The binder covers a mixed surface on a cytosolic protein from Ferroacidibacillus organovorans: an acidic stretch near the N-terminus, a loop rich in aromatic residues, and neighboring strands and helices. All structures and binding effects here are predictions, and none of these binders has been made or tested.

Target: MIEEDVMYDEQETTETRFIGILGQVGRYDLAITKSTHFFGKSLVTNLTNGRSGVLDREDCENVELLMHVFHVNVEEASELSAILPDCV

Starting binder, an 89-residue minibinder: MSMKEKAEKYAKIIIERLKENGFKLIKSGNSLHIFSPSGEPFPYIAPSKEKLEEVAKKAVKFLEKNLDKLSDETLAFLLQIILQYLKEN

The two are predicted to dock like this:
């Protein structure tokens, strides 16, 4: 019954890291979760605006990608790209 | 067609449709990052590796019946599942 309407229904205990960063151009309140669901990537959520992405180190070095993921300008994305690679 | 061949077929169809409809697709490493025209992200979310083959098979069967009826947003989520299946097989 429930399986016909559900593509997946899984449960996992995870660790979530909460990081608050005051940068030169922005303030970032992040929640970062590792999960087996992400195939080696982390779920990174900007808690201020709810924008999130599933990112690895290489993704976090990509300024253009971060602009799209977090809906931030190039200066903010550049600032995040200096910090996030070591957090994921 | 094999499951892999079907998955490749639908991945191609969905990618072209999303591009035509203004989605932004950004390749980074072996991953495809998908954003709607309004900037909403469609990452791979689930299922876990253990369930991936089962769910991908369901997704392909659902696409066979319903492709033209599905929203672009639903297609973007299904695409991520199909692409992950192809990476693992």
């Amino acid at each position: 019954m429930i399986e016909e309407d559900v593509m997946y229904d899984e449960q996992e205990t995870t660790e979530t890291r909460f990081i608050g960063i005051l940068g030169q151009v922005g303030r970032y309140d992040l929640a970062i979760t590792k999960s087996t669901h992400f195939f080696g990537k982390s779920l990174v959520t900007n808690l201020t605006n709810g924008r999130s992405g599933v990112l690895d180190r290489e993704d976090c070095e990509n300024v253009e990608l971060l602009m799209h993921v977090f809906h931030v300008n190039v200066e903010e994305a550049s600032e995040l790209s200096a910090i996030l690679p070591d957090c994921v | 067609m094999s499951m892999k061949e079907k998955a490749e077929k639908y991945a191609k169809i969905i990618i072209e449709r999303l591009k035509e409809n203004g989605f932004k697709l950004i390749k980074s490493g072996n991953s495809l990052h998908i954003f709607s025209p309004s900037g909403e992200p469609f990452p791979y979310i689930a299922p876990s590796k253990e369930k991936l083959e089962e769910v991908a098979k369901k997704a392909v069967k659902f696409l066979e019946k319903n492709l033209d009826k599905l929203s672009d947003e639903t297609l973007a989520f299904l695409l991520q599942i199909i692409l992950q299946y192809l990476k693992e097989n």

Each mutant is built on the working design, the best so far, and compared with it. Swaps are always in the binder.

## Mutant 1

Problem: K24, on the binder's first strand, forms a salt bridge with target E64 and rests on H68. What does K24→L do?

Solution: The mutant scores above the start and becomes the working design. Leucine gives up the salt bridge but keeps the H68 contact, and binder L52 picks up target F39. Nonpolar packing seems to matter more here than the charge pair.

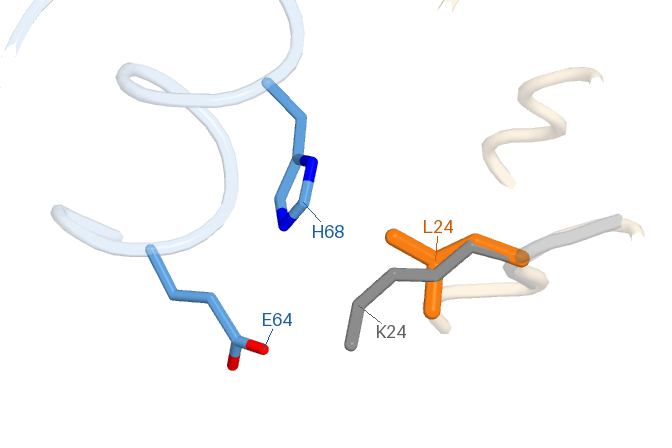
K24→L beside target E64 and H68, with the old side chain gray, the new one orange and target residues blue. In every panel, a dashed line is a polar contact in that particular model; the discussion ignores those that don't recur across predictions.

## Mutant 2

Problem: Binder loop residue I45 only grazes target Y8, H37 and F38. How does I45→A fare?

Solution: It scores about level and is set aside. Alanine settles against F38, while neighboring loop residues both gain and lose contacts, perhaps cancelling out.

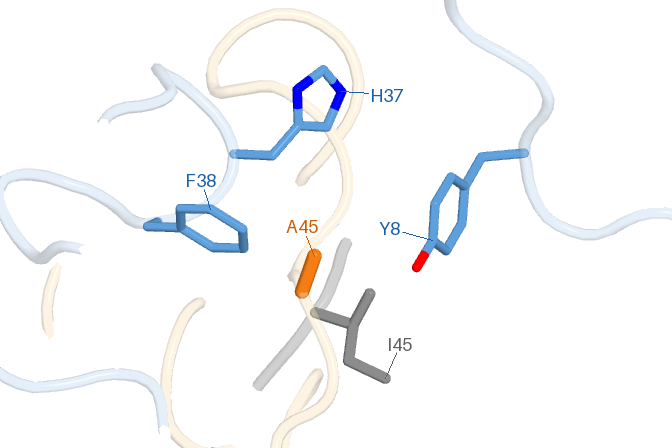
I45→A with target Y8, H37 and F38.

## Mutant 3

Problem: F62, in the binder's second helix, has no lasting contact with the target. What follows from F62→K?

Solution: This mutant scores above the working design and replaces it. Lysine forms a salt bridge with target D5, hydrogen-bonds to the I2 backbone and lies against M7. A long, positive side chain probably suits this acidic stretch. Binder A46 also gains backbone hydrogen bonds to target Y8 and H37.

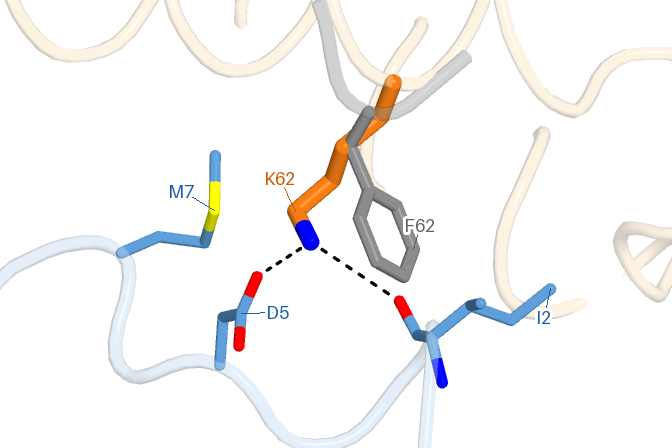
F62→K with target I2, D5 and M7.

## Mutant 4

Problem: H33, on the binder's second strand, hydrogen-bonds to target D59 and touches L65. Does H33→Y change anything?

Solution: The two designs score about alike, so H33 stays. Tyrosine keeps both contacts, adds hydrogen bonds to target K41 and the V54 backbone, and reaches L55. Losses elsewhere, including binder G29's bond to target E58, may offset these additions.

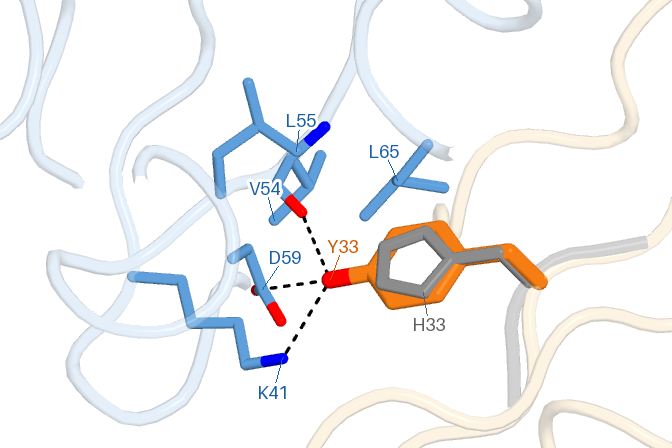
H33→Y with target K41, V54, L55, D59 and L65.

## Mutant 5

Problem: T74, in the binder's third helix, hydrogen-bonds to target E3. What happens when T74→N joins H33→Y and I45→A?

Solution: The result is roughly a tie, and nothing carries forward. Y33 makes the same bonds as before and the A45 backbone bonds to target Y8, but N74 lets go of E3. Gains and losses may balance.

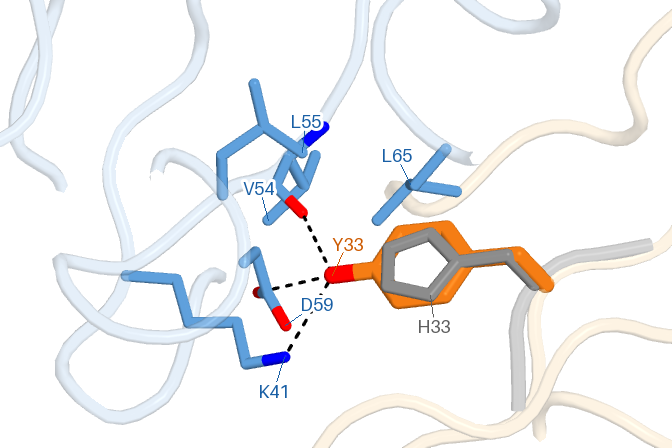
H33→Y with target K41, V54, L55, D59 and L65.

## Mutant 6

Problem: Binder loop residue Y44 leans on target F39 and V54. How does Y44→A do alongside H33→Y and I45→A?

Solution: The trio scores above the working design, and all three swaps are kept. Y33 has its wider network, A44 leaves the target and A45 merely brushes it. Binder K58 gains a salt bridge to target D5, and binder I81 meets M7. A trimmed loop may let the binder seat better, though no single swap can take the credit.

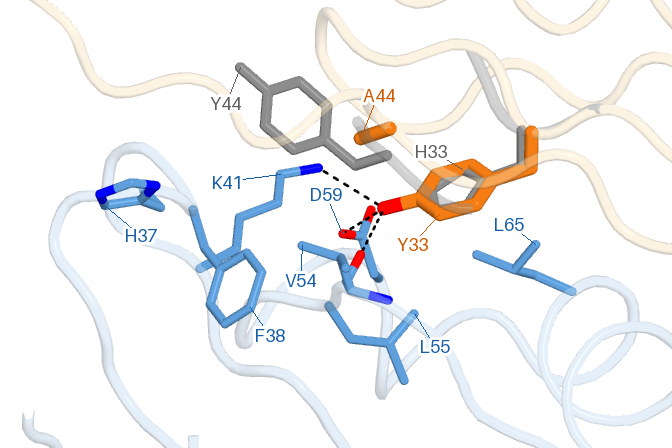
H33→Y and Y44→A with target H37, F38, K41, V54, L55, D59 and L65.

## Mutant 7

Problem: F77, in the binder's third helix, presses on target M7. What is the effect of F77→L?

Solution: The mutant scores below the working design and is dropped. Leucine appears too short to hold M7, and binder K58 loses its bonds to target D5 and V6.

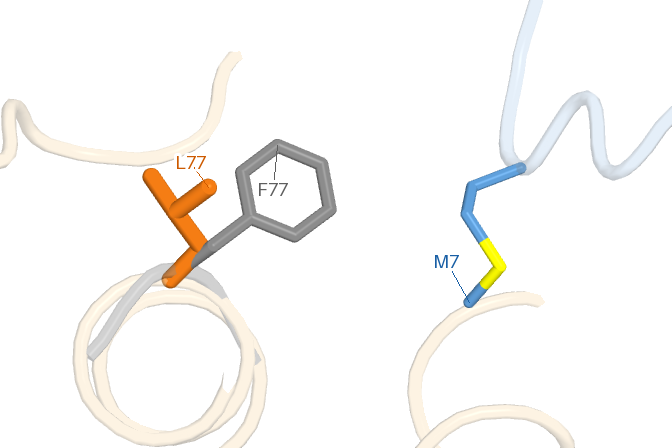
F77→L with target M7.

## Mutant 8

Problem: A59, in the binder's second helix, makes only glancing contact with target M7. Where does A59→G land?

Solution: Below the working design, so alanine remains. Glycine skims M7 too, so the direct contact explains little. It may loosen the helix, and binder I81 does slip off M7.

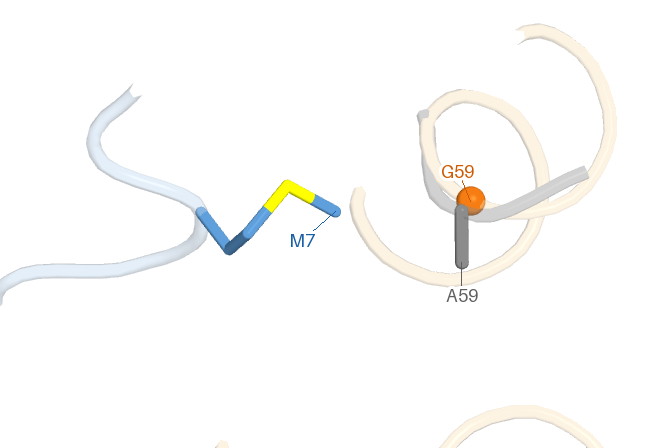
A59→G with target M7.

## Mutant 9

Problem: I26, on the binder's first strand, nestles against target E64, L65 and H68. What comes of I26→A?

Solution: It scores far below the working design and is discarded. Alanine holds none of the three, probably leaving a gap against the target's helix.

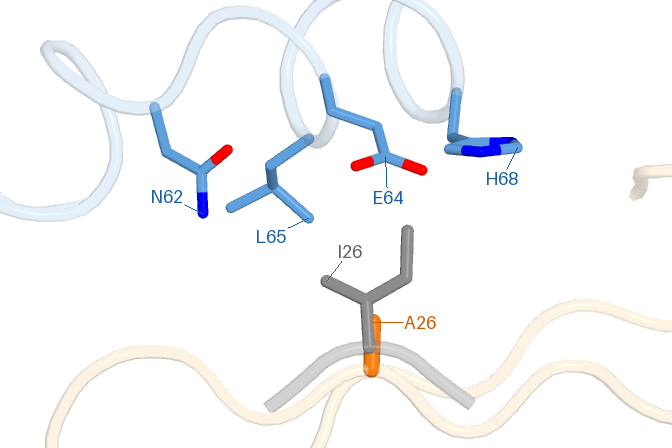
I26→A with target N62, E64, L65 and H68.

## Mutant 10

Problem: S28, on the same binder strand, hydrogen-bonds to target D59. How does S28→Q compare?

Solution: Glutamine scores below serine, which stays. It touches target D59, N62 and L65, but its hydrogen bond goes to N62 instead. Serine's short reach to D59 seems worth more than the added contact.

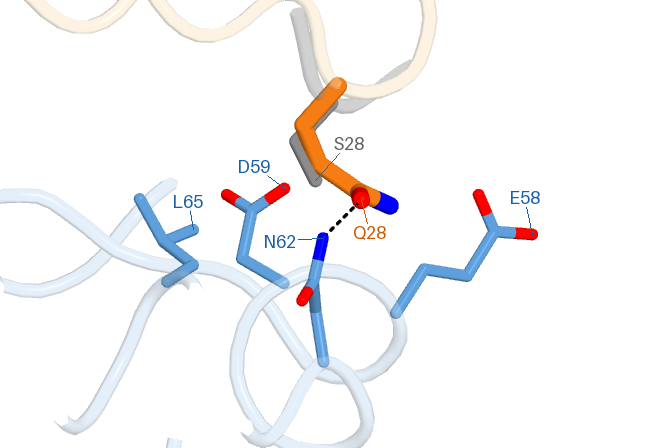
S28→Q with target E58, D59, N62 and L65.

## Mutant 11

Problem: Return to binder I26 and its target partners E64, L65 and H68. What about I26→F?

Solution: The mutant falls far below the working design, and isoleucine stays. The ring keeps all three contacts and adds N62, yet binder A46 loses its bond to target Y8. With alanine also doing poorly, the site seems to need isoleucine's particular size and shape.

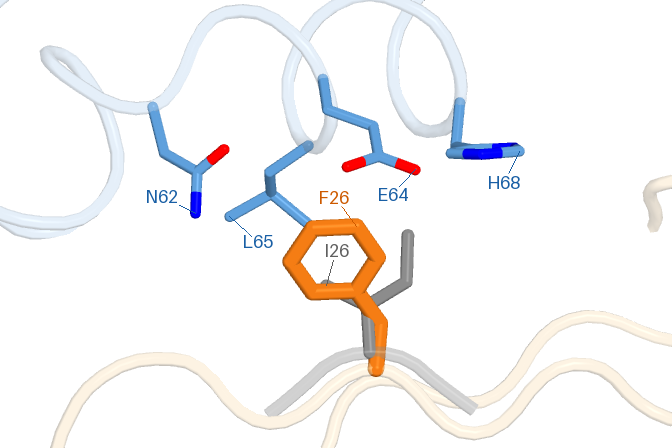
I26→F with target N62, E64, L65 and H68.

## Mutant 12

Problem: Binder S28 still bonds to target D59. What does S28→H bring?

Solution: It scores far below the working design and is not kept. Histidine hydrogen-bonds to both D59 and N62 and touches E58, so a bond to D59 is not sufficient. Like glutamine, it may be bulky enough to shift the binder.

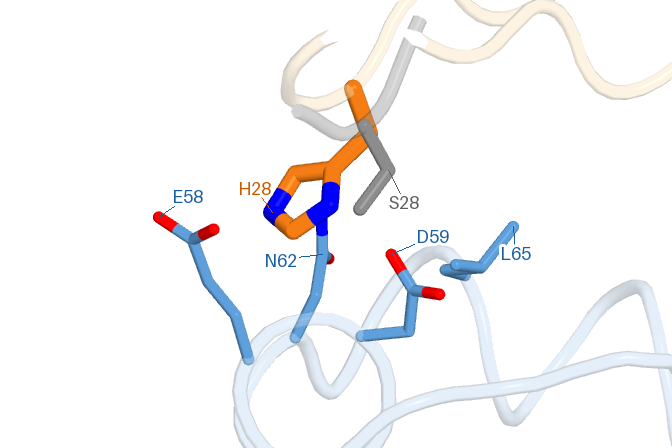
S28→H with target E58, D59, N62 and L65.

## Mutant 13

Problem: In the binder, A45 brushes target Y8, H37 and F39, loop residue L70 has no steady partner, and third-helix E88 rests on target F39. How do A45→K, L70→M and E88→L fare together?

Solution: Together they score far below the working design, and none is retained. K45 lies on target F38, M70 finds no partner and L88 loses F39. Binder A46 loses its bonds to Y8 and H37. Crowding in the loop is plausible, but the swaps cannot be judged separately.

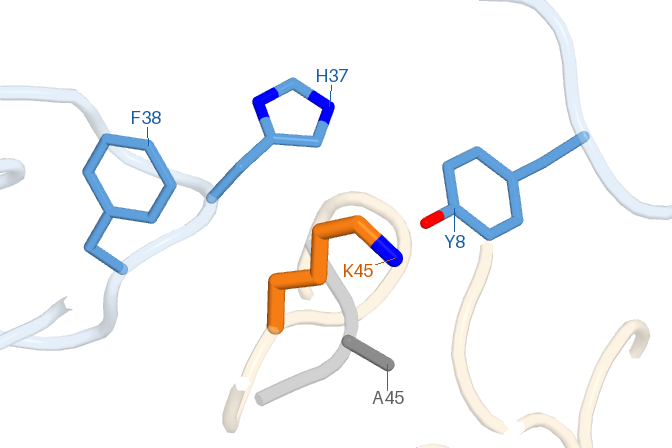
A45→K with target Y8, H37 and F38.

## Mutant 14

Problem: Binder loop residue S48 touches target H37 and hydrogen-bonds to E10 through both backbone and side chain. What does S48→V do?

Solution: Valine scores far below serine and is rejected. The backbone bond and H37 contact survive, but the side-chain bond is gone. Setting a nonpolar group against E10's carboxylate in place of a hydroxyl is the likely cost.

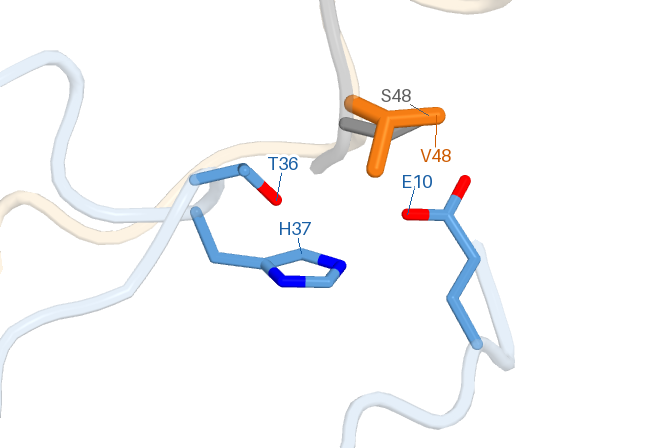
S48→V with target E10, T36 and H37.

## Mutant 15

Problem: Binder S28 bonds to target D59. A46 bonds through its backbone to target Y8 and H37 and touches F38, while second-helix K58 engages target D5, V6 and M7. What results from S28→A, A46→L and K58→Q?

Solution: The combination scores far below the working design and is set aside. A28 cannot bond to D59, and Q58 loses the D5 salt bridge and V6 bond. L46 keeps H37 but trades Y8 and F38 for F39. Any of these changes could contribute.

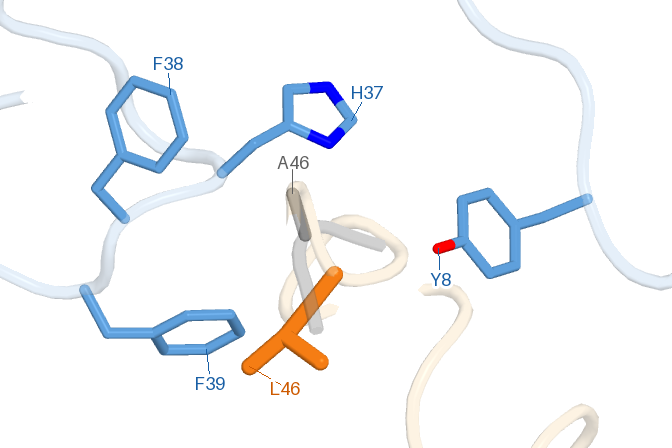
A46→L with target Y8, H37, F38 and F39.

## Mutant 16

Problem: Binder A45 sits lightly beside target Y8, H37 and F39. How does A45→F do on its own?

Solution: It scores far below the working design, so alanine stays. The ring presses on Y8, H37 and F38, while binder A46 loses its hold on all three. Alanine and isoleucine scored alike here earlier, but a large ring seems to displace the loop.

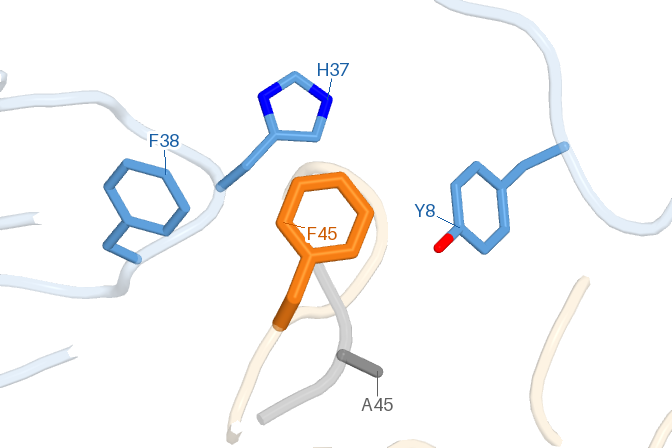
A45→F with target Y8, H37 and F38.

## What the target wants

The best design is mutant 6, carrying K24→L, H33→Y, Y44→A, I45→A and F62→K. It scores far above the start, and its interface is predicted with confidence.

Final binder: MSMKEKAEKYAKIIIERLKENGFLLIKSGNSLYIFSPSGEPFPAAAPSKEKLEEVAKKAVKKLEKNLDKLSDETLAFLLQIILQYLKEN

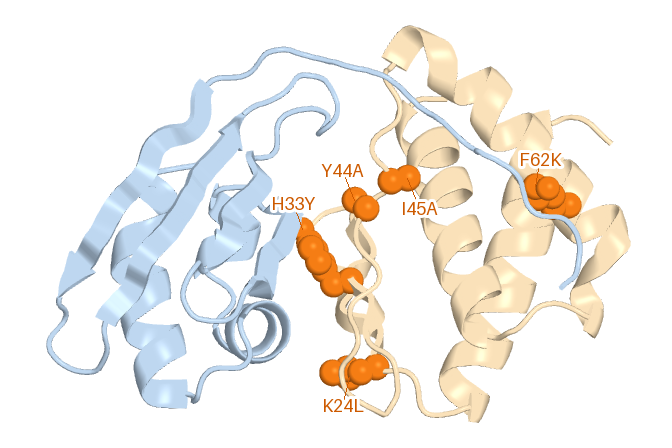
The final complex, target pale blue and binder pale orange, with side chains that differ from the start as orange spheres.

Against the target's helical patch of L65, H68 and V69, the predictions favor nonpolar binder side chains: leucine at 24 and specifically isoleucine at 26, alongside the untested F35. Y33 links target K41, V54 and D59, though it helps only in combination. Small hydroxyl groups are favored at binder positions 28 and 48, facing target D59 and E10.

Near the target's acidic N-terminus, the predictions favor lysine at binder position 62, with K58 also pairing with D5. They favor phenylalanine at 77 to cover target M7, and alanine over glycine at 59. The best design keeps binder positions 44 to 46 small, with the A46 backbone bonded to target Y8 and H37, while binder K49, L52, Q84 and E88 surround target F39.

The models argue against shrinking I26 or F77, removing the S48 hydroxyl, or adding bulk at 26 or 28 or a large ring at 45. At those last three positions, larger side chains touch more of the target and still score below the residues they replace.